Reading an antibody interface with formate dehydrogenase

The target is formate dehydrogenase from unclassified Porticoccaceae, possibly a single domain of it: MSESKLQRLVDMINQIALNMSANGGEQMVADQVAQHLEKFWAPPMKALITQQPLGVDIGLTPIAQIAVQSLLKIQQAKLD

The starting binder is an antibody Fv: VH: EVQLVQSGAEVKKPGASVKVSCKASGYTFTEYFIYWVRQAPGQGLEWIGEILPYFDETNFNEKFKSRATLTVDTSTSTAYLELSSLRSEDTAVYYCARKGFFSYWGQGTLVTVSS VL: DIQMTQSPSSLSASVGDRVTITCKASQNIGNDLAWFQQKPGKAPKGLIRSASTLLSGVPSRFSGSGSGTDFTLTISSLQPEDFATYYCQQGYTFPLTFGQGTKVEIK

Backbone model:
């Protein structure tokens, strides 16, 4: 069964958050994940992950969910 | 500067298909979802579905999933809605819109389904 | 599907009036609610996102409030260009759904 593009991105974010989990508390780790995504992910990848409805469980861990919301705030701040 | 320009009005018979285009300009087409909404005469708004051009990633209202196809052509920055097996109740104005922090909508495309 | 119910379905008002439109969701949607304005023959225009965040270019007489299931759009002093139909829309889960609309007419 093939894995969707969205599911691949979710798995990547969850892994990144896990890898950074020793760096500090939940909000600090989430912010570091968001900065990583902002710096290294292509704009369409960021669009796909940040524009999912909050009521749809796509499989993000709690830290990853906070990170995606932080990334959305970063992107909103860039718009005039 | 951001514009979504839709194809012209269509008249179709029941059972036919229609394909509405939505040409985007003024922004990077691949980076935003385009969603489709319709409005029957004198009625409210109904969400059909959405597509992210870069990945061809789609989400559908289950009501339309068996009859609606969303596609894009990134070389022309154009999104398409195709609706098959048309019925008279599919008569509506069909809109495309860019998902995001600003309100950008196409001008609408009237599709009339009549015998 | 999340059902969105607006009240009233229509209202008559005069220029300068304070107008309040309500929108009720059939389940908790957090603050994931948008408001749109539509004039006859025109595409909808976004006014508010996230229940209370005014979109760029929208006059400050428009405001939104609420969370959970009960939401309100307020026009503090109605202007001639505000006579239109208003729709709420939840973005919390698929399918995205709209309220049935509230028509604001000249008294």
């Amino acid at each position: 069964m093939s894995e969707s593009k969205l599911q691949r991105l979710v798995d990547m974010i969850n892994q990144i958050a896990l890898n950074m989990s020793a760096n500090g508390g939940e909000q600090m780790v989430a912010d570091q994940v968001a900065q990583h995504l902002e710096k290294f992910w292509a704009p369409p990848m960021k669009a796909l992950i940040t524009q999912q409805p909050l009521g749809v469980d796509i499989g993000l861990t709690p830290i990853a969910q906070i990170a995606v919301q932080s990334l959305l705030k970063i992107q909103q701040a860039k718009l005039d | 500067e951001v514009q979504l320009v839709q194809s012209g009005a269509e008249v179709k018979k029941p059972g036919a298909s229609v394909k509405v285009s939505c040409k985007a300009s003024g922004y990077t087409f691949t980076e935003y979802f385009i969603y489709w909404v319709r409005q029957a005469p004198g009625q409210g708004l109904e969400w059909i579905g959405e597509i992210l051009p870069y990945f061809d990633e789609t989400n559908f209202n289950e009501k339309f999933k068996s009859r609606a196809t969303l596609t894009v052509d990134t070389s022309t920055s154009t999104a398409y809605l195709e609706l098959s097996s048309l019925r008279s109740e599919d008569t509506a104005v069909y809109y495309c819109a860019r998902k995001g922090f600003f309100s950008y909508w196409g001008q609408g495309t009237l599709v009339t389904v009549s015998s | 599907d999340i059902q969105m119910t607006q009240s009233p379905s229509s209202l008559s008002a005069s220029v300068g009036d304070r107008v309040t439109i309500t929108c009720k969701a059939s389940q908790n949607i957090g603050n994931d609610l948008a408001w749109f304005q539509q004039k006859p023959g025109k595409a909808p225009k976004g006014l508010i996102r996230s229940a209370s965040t005014l979109l760029s270019g929208v006059p400050s007489r428009f405001s939104g409030s609420g969370s959970g299931t009960d939401f309100t759009l307020t026009i503090s002093s109605l202007q001639p260009e505000d006579f239109a139909t208003y729709y709420c829309q939840q973005g919390y889960t698929f399918p995205l759904t709209f309220g049935q609309g509230t028509k604001v007419e000249i008294k």

The site centres on a target helix bearing P43, P44, M45, A47, L48 and Q51, which the heavy chain covers while also reaching the helix around L79. The light chain meets the target loop from P53 to V56. Numbering is sequential along each chain, and residues without a heavy-chain or light-chain label are the target's.

All structures and binding outcomes here are computed, not measured. Each round mutates the best design so far, called the reference, and is judged against it.

We begin with heavy-chain Y32F, in CDR-H1, where the tyrosine has no stable contact with the target. Does it weaken the predicted interaction? No, the interaction is essentially unaffected, and the starting design remains the reference. The phenylalanine finds no partner either, so the hydroxyl seems dispensable. A salt bridge appears elsewhere, between light-chain R49 and D80, without evident benefit.

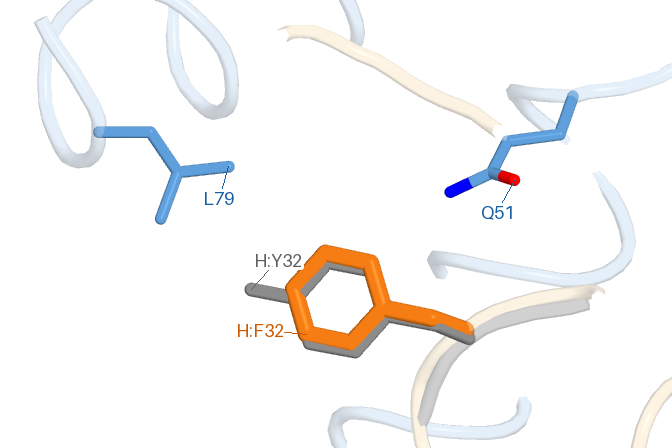
Heavy-chain Y32F is shown with Q51 and L79, with the old side chain gray, the new one orange and target residues blue. The close-ups each come from a single predicted structure, whose polar contacts are dashed; the text counts only contacts that most of the models share.

Light-chain D32E lengthens a CDR-L1 aspartate that only grazes L54. Is this variant predicted to bind more strongly? Yes, it appears to, and it becomes the reference. The glutamate rests against L54, although heavy-chain F102 loses its contact with L79. The extra methylene probably gives the reach needed to meet the leucine while keeping the same charge.

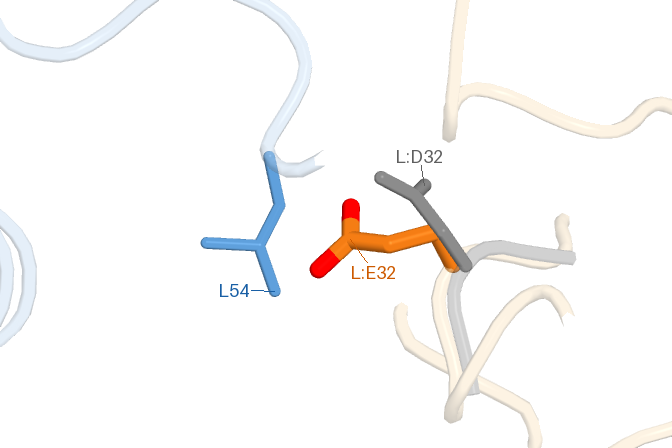
Light-chain D32E is shown beside target L54.

Now take heavy-chain E31F+L52I+F55N. The glutamate lies against P43 and P44, the leucine against L48, and the phenylalanine across K5, P44, M45 and L48. Which way does predicted binding move? Sharply downward, and the variant cannot be placed reliably on the target. Trading a broad aromatic contact for a small amide is a plausible cause, but any of the three mutations could contribute.

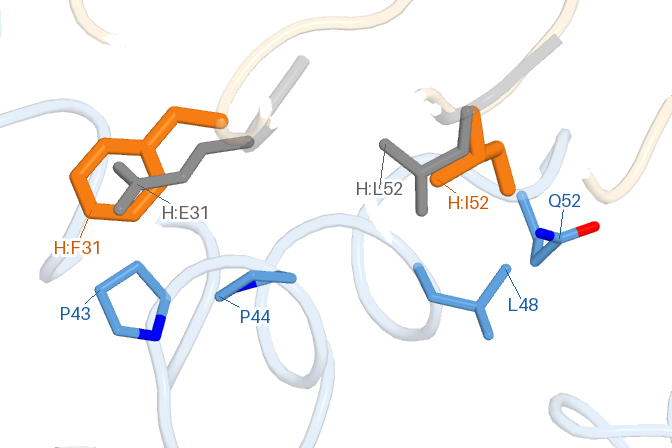
Heavy-chain E31F+L52I is overlaid on the earlier pose, with target P43, P44, L48 and Q52.

Heavy-chain F33Y+F55G with light-chain F94D changes three phenylalanines. The first contacts L48 and Q51, the second spans K5, P44, M45 and L48, and the third covers P53 and V56. Is the prediction a gain, a loss or a wash? A large loss, with no dependable model of the complex. Removing one ring and replacing another with a charge probably sacrifices much of the nonpolar contact.

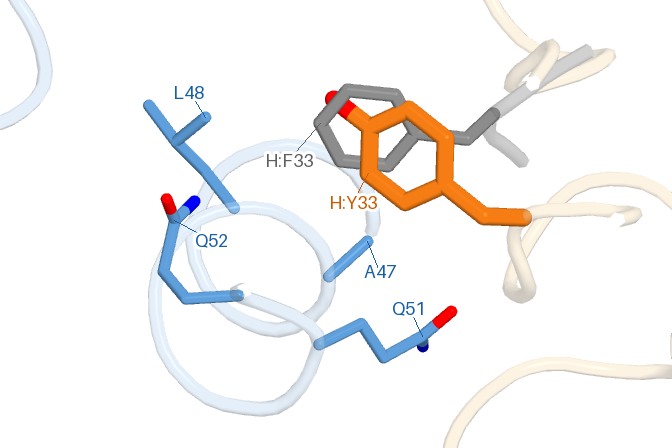
Heavy-chain F33Y is shown with target A47, L48, Q51 and Q52.

Heavy-chain G100A+F101T alters two CDR-H3 residues, neither of which holds a steady contact in the current reference. Does it weaken the modelled interaction? No, the interaction tightens, and both mutations are carried forward. The threonine settles against L79, the alanine brushes the same leucine, and light-chain R49 gains a hydrogen bond to Q76. A less flexible loop with a smaller side chain may fit this helix better, though the two effects cannot be separated.

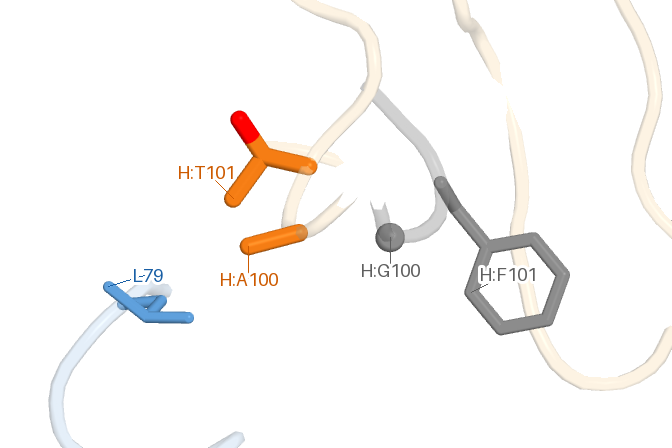
Heavy-chain G100A+F101T is shown by target L79, with the earlier binder overlaid on the variant's pose.

Consider heavy-chain E31V with light-chain E32Y. The first glutamate meets P43 and P44, and the second meets L54. Is the variant predicted to bind more strongly? No, it appears far weaker, and its position on the target is uncertain. A branched valine and a bulky tyrosine may fit poorly where flexible side chains lay, but there are no reliable contacts to confirm this.

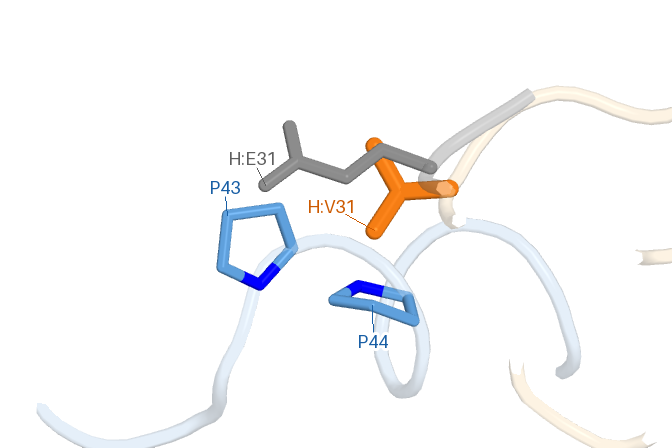
Heavy-chain E31V is overlaid on the earlier pose beside target P43 and P44.

Heavy-chain Y54F with light-chain E32D removes the hydroxyl from a ring lying on P44 and shortens the glutamate on L54. In which direction does computed binding go? Steeply downward. The ring still meets P44, but the aspartate only skims L54. This undoes the helpful mutation of the second round, which probably explains part of the loss. The hydroxyl may matter too.

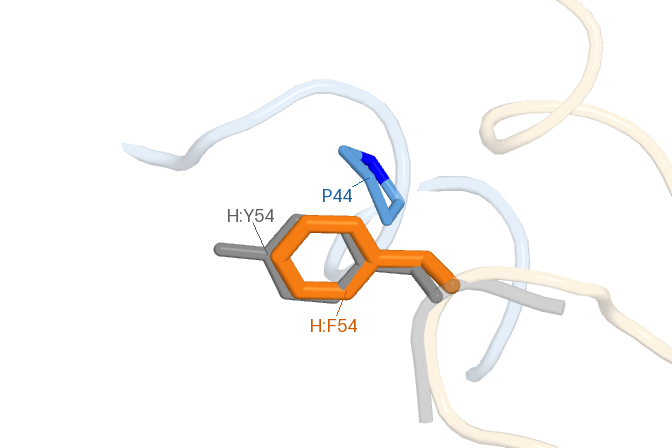
Heavy-chain Y54F is shown beside target P44.

Heavy-chain E57V replaces a CDR-H2 glutamate that leans on K5 and L48. Should we expect a gain, a loss or a wash? The prediction is a wash, so the reference keeps its glutamate. Valine holds on to L48 and exchanges K5 for S2. Better nonpolar contact may offset the loss of a negative charge near the lysine.

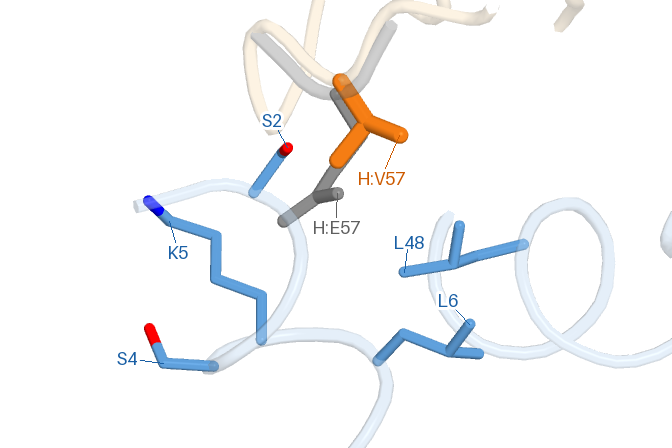
Heavy-chain E57V is shown with target S2, S4, K5, L6 and L48.

Next comes heavy-chain L52S with light-chain G91W+F94N. The leucine contacts A47 and L48, the glycine lightly touches P53 and L54, and the phenylalanine covers P53 and V56. Does this weaken the predicted interaction? Yes, severely, and no trustworthy pose emerges. Two hydrophobic side chains turn polar while the tryptophan may crowd the target loop, and either could be responsible.

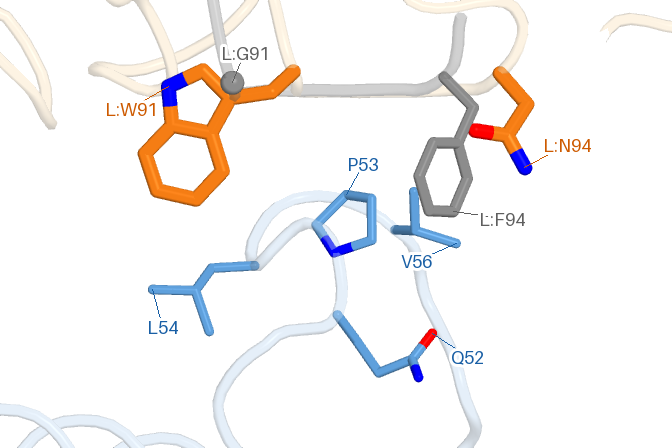
Light-chain G91W+F94N is shown with target Q52, P53, L54 and V56.

In heavy-chain N59W with light-chain G91I+Y92I, the original asparagine grazes Q52 and the glycine grazes P53 and L54. The tyrosine lies over L54 and G55, with a hydrogen bond between its backbone and that of G55. Is stronger binding predicted? No, it appears weaker. The tryptophan reaches L48, but heavy-chain E57 loses it. Light-chain I91 brushes P53, while light-chain I92 keeps G55 and the backbone bond but gives up L54. Uncovering that leucine may outweigh the new contact.

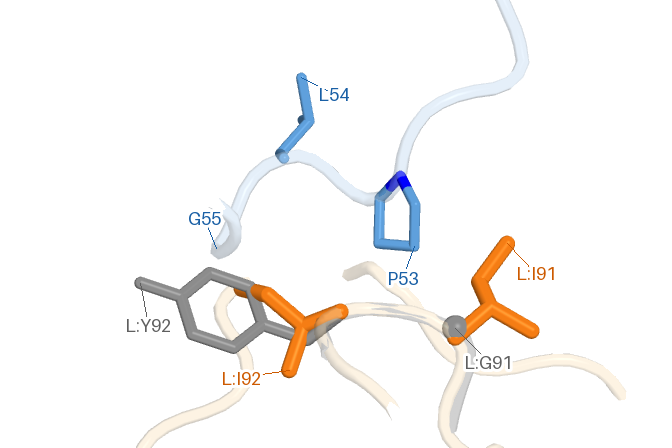
Light-chain G91I+Y92I is shown with target P53, L54 and G55.

Heavy-chain F33Q with light-chain R49T+Y92T involves three parts of the site. The phenylalanine meets L48 and Q51, and the tyrosine meets L54 and G55. The arginine, a framework residue, hydrogen-bonds to Q76 and forms a salt bridge with D80. Where does predicted binding head? Far downward, leaving the arrangement of the complex in doubt. Threonine has neither the reach nor the charge of arginine, and two rings are gone as well, so the cost may be shared.

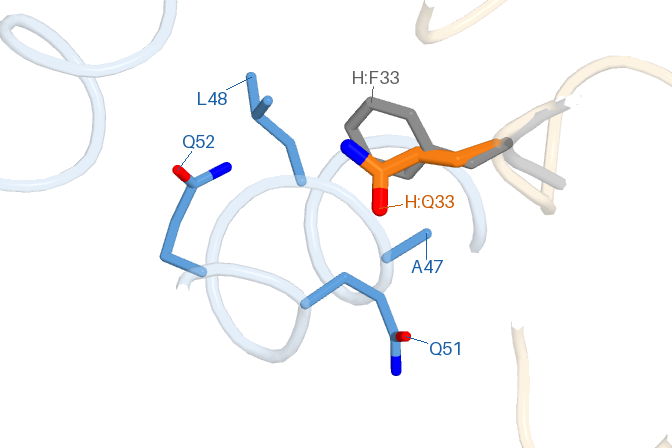
Heavy-chain F33Q is overlaid on the earlier pose with target A47, L48, Q51 and Q52.

Heavy-chain E57S with light-chain G91V+Y92Q replaces the glutamate on K5 and L48, the glycine near P53 and L54, and the tyrosine on L54 and G55. Gain, loss or wash? A predicted loss. The serine scarcely reaches L48, and the valine only brushes P53. The glutamine preserves the backbone bond to G55 but, like isoleucine before it, misses L54. That bond evidently survives a change of side chain, whereas covering L54 seems to call for the ring.

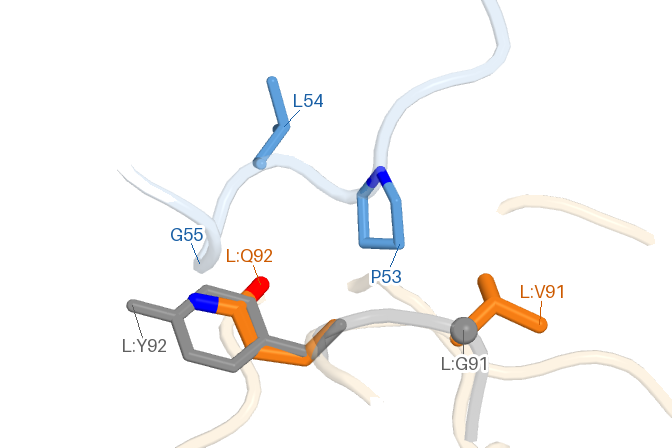
Light-chain G91V+Y92Q is shown with target P53, L54 and G55.

Heavy-chain F33Y+F55Y adds a hydroxyl to each of two rings, one on L48 and Q51, the other on K5, P44, M45 and L48. Does it weaken the computed interaction? Yes, greatly. Heavy-chain Y33 keeps Q51 and gains a hydrogen bond to Q52 but leaves L48, while heavy-chain Y55 retains its neighbours. The contacts hardly account for so large a drop. Burying a hydroxyl against nonpolar surface may be costly, since it must shed water to get there.

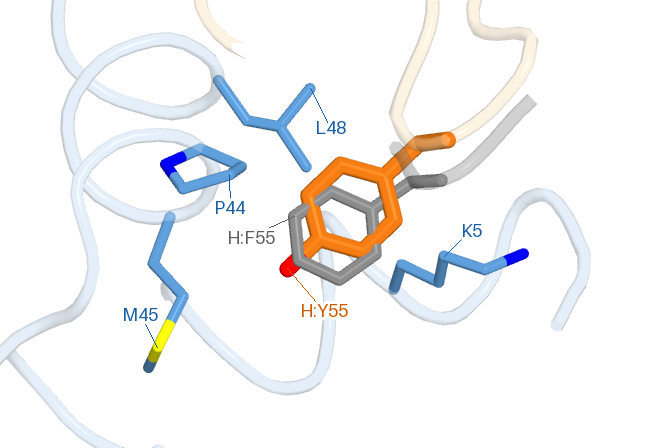
Heavy-chain F55Y is shown with target K5, P44, M45 and L48.

Heavy-chain E57Q+A100L+T101F neutralizes the glutamate on K5 and L48 and enlarges the alanine grazing L79 and the threonine resting on it. Is this variant predicted to bind more strongly? No, it appears to bind more weakly. The glutamine keeps only L48, both larger residues contact L79, and the phenylalanine adds Q76. More contact need not mean a better fit: the bulk may strain CDR-H3, though no single mutation is isolated.

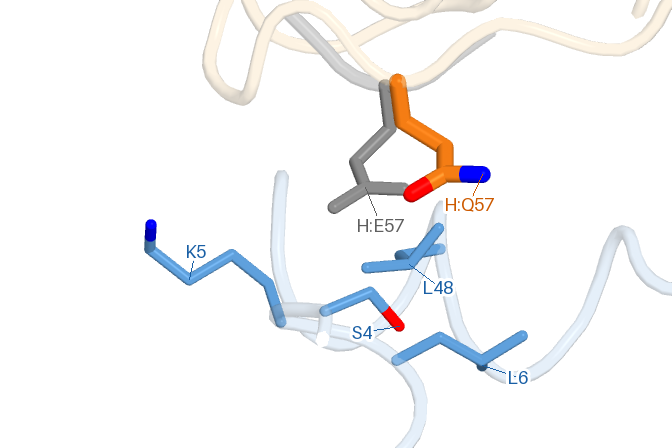
Heavy-chain E57Q is shown with target S4, K5, L6 and L48.

Take heavy-chain E57V with light-chain N31S+G91Q. The glutamate contacts K5 and L48, the asparagine has no lasting target contact, and the glycine skims P53 and L54. Which way does modelled binding shift? Upward, and all three mutations enter the reference. The valine meets S2 and L48, the serine has no steady partner, and the glutamine just touches P53. Since the valine alone is neutral, the gain probably involves one or both light-chain mutations, but the contacts do not reveal how.

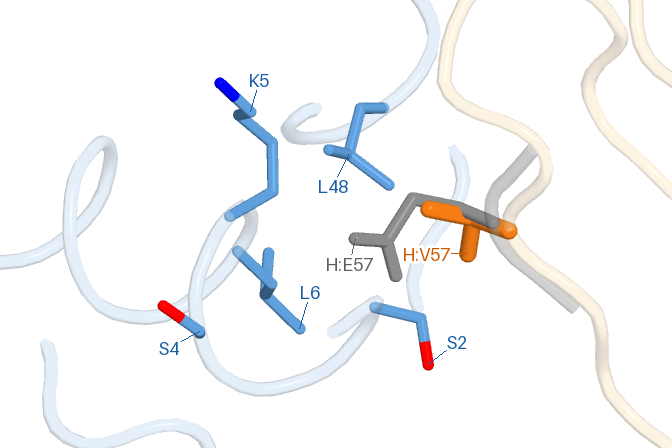
Heavy-chain E57V is shown among target S2, S4, K5, L6 and L48.

Heavy-chain E31D+V57T+A100L changes the glutamate on P43 and P44, the valine on S2 and L48, and the alanine at the edge of L79. Is that a predicted gain, loss or wash? A wash, and the reference stands. The aspartate keeps only P43, the threonine keeps only L48, and the leucine lies against Q75 and Q76. Small losses and gains may cancel, or each change may simply be tolerated.

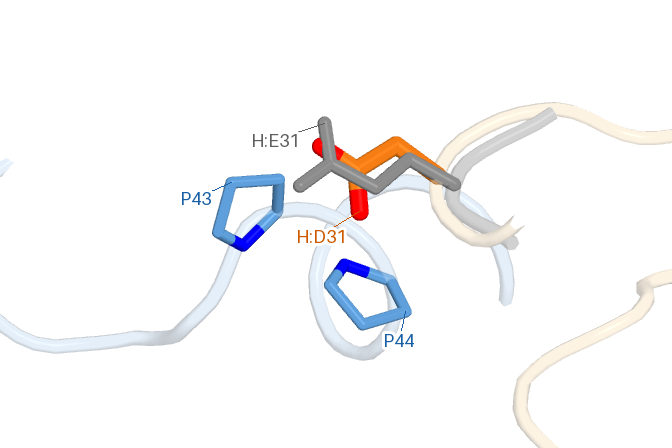
Heavy-chain E31D is shown beside target P43 and P44.

Heavy-chain L52F with light-chain E32D enlarges a leucine on L48 and shortens the glutamate on L54. Does it weaken the predicted interaction? Yes, by a wide margin. The phenylalanine spreads over P44, A47 and L48, but the aspartate again hardly reaches L54. The shorter acid is a likely contributor, and the new ring may also crowd its aromatic neighbours.

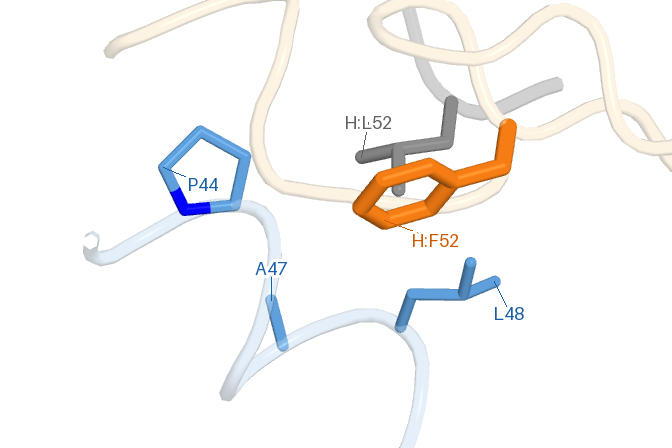
Heavy-chain L52F is shown with target P44, A47 and L48.

Heavy-chain Y54F+V57L+T101P alters the tyrosine on P44, the valine on S2 and L48, and the threonine on L79. Is tighter binding predicted? No, it appears much weaker. Each new residue keeps the same partners, so the contacts offer no explanation. Proline may distort CDR-H3, and both variants lacking this tyrosine's hydroxyl fare badly, though that mutation is never tested alone.

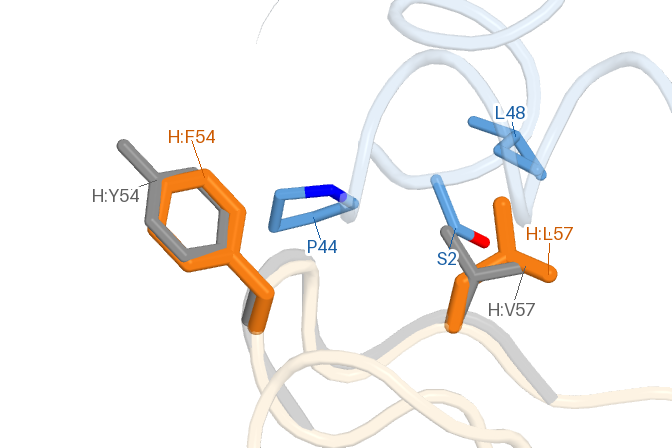
Heavy-chain Y54F+V57L is shown with target S2, P44 and L48.

The best design comes from the fifteenth round and carries heavy-chain E57V+G100A+F101T with light-chain N31S+D32E+G91Q. It is predicted to bind far better than the starting antibody, and its interface is modelled with confidence.

Its sequence is: VH: EVQLVQSGAEVKKPGASVKVSCKASGYTFTEYFIYWVRQAPGQGLEWIGEILPYFDVTNFNEKFKSRATLTVDTSTSTAYLELSSLRSEDTAVYYCARKATFSYWGQGTLVTVSS VL: DIQMTQSPSSLSASVGDRVTITCKASQNIGSELAWFQQKPGKAPKGLIRSASTLLSGVPSRFSGSGSGTDFTLTISSLQPEDFATYYCQQQYTFPLTFGQGTKVEIK

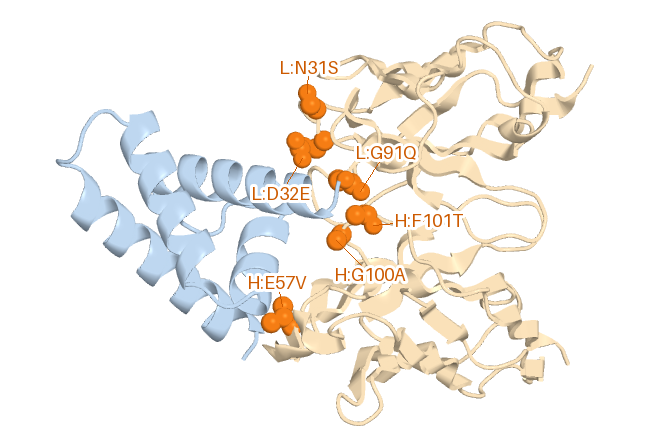
The whole final complex shows the target in pale blue and the binder in pale orange, with side chains that differ from the start as orange spheres.

So what does this target want? On the helix from P43 to Q51, the predictions favor a largely hydrophobic cover: heavy-chain F33, L52 and F55 around L48, with heavy-chain Y54 on P44. An acidic residue at heavy-chain position 31 suits the edge by P43, and heavy-chain K99 supplies a hydrogen bond to the backbone of Q51. Heavy-chain position 57 is more permissive, accepting glutamate or valine.

On the loop from P53 to V56, they favor the rings of light-chain Y92 and F94 and the reach of light-chain E32, the only improvement traced to a single mutation. Near the target's C-terminus, they favor compact heavy-chain T101 against L79, alongside heavy-chain A100, with the long, positive light-chain R49 meeting Q76 and D80.

The predictions argue against replacing the central rings with small or polar residues, adding hydroxyls to both heavy-chain F33 and F55, and letting go of L54. Most of these cautions rest on combined mutations, so they apply more firmly to each patch than to any one residue.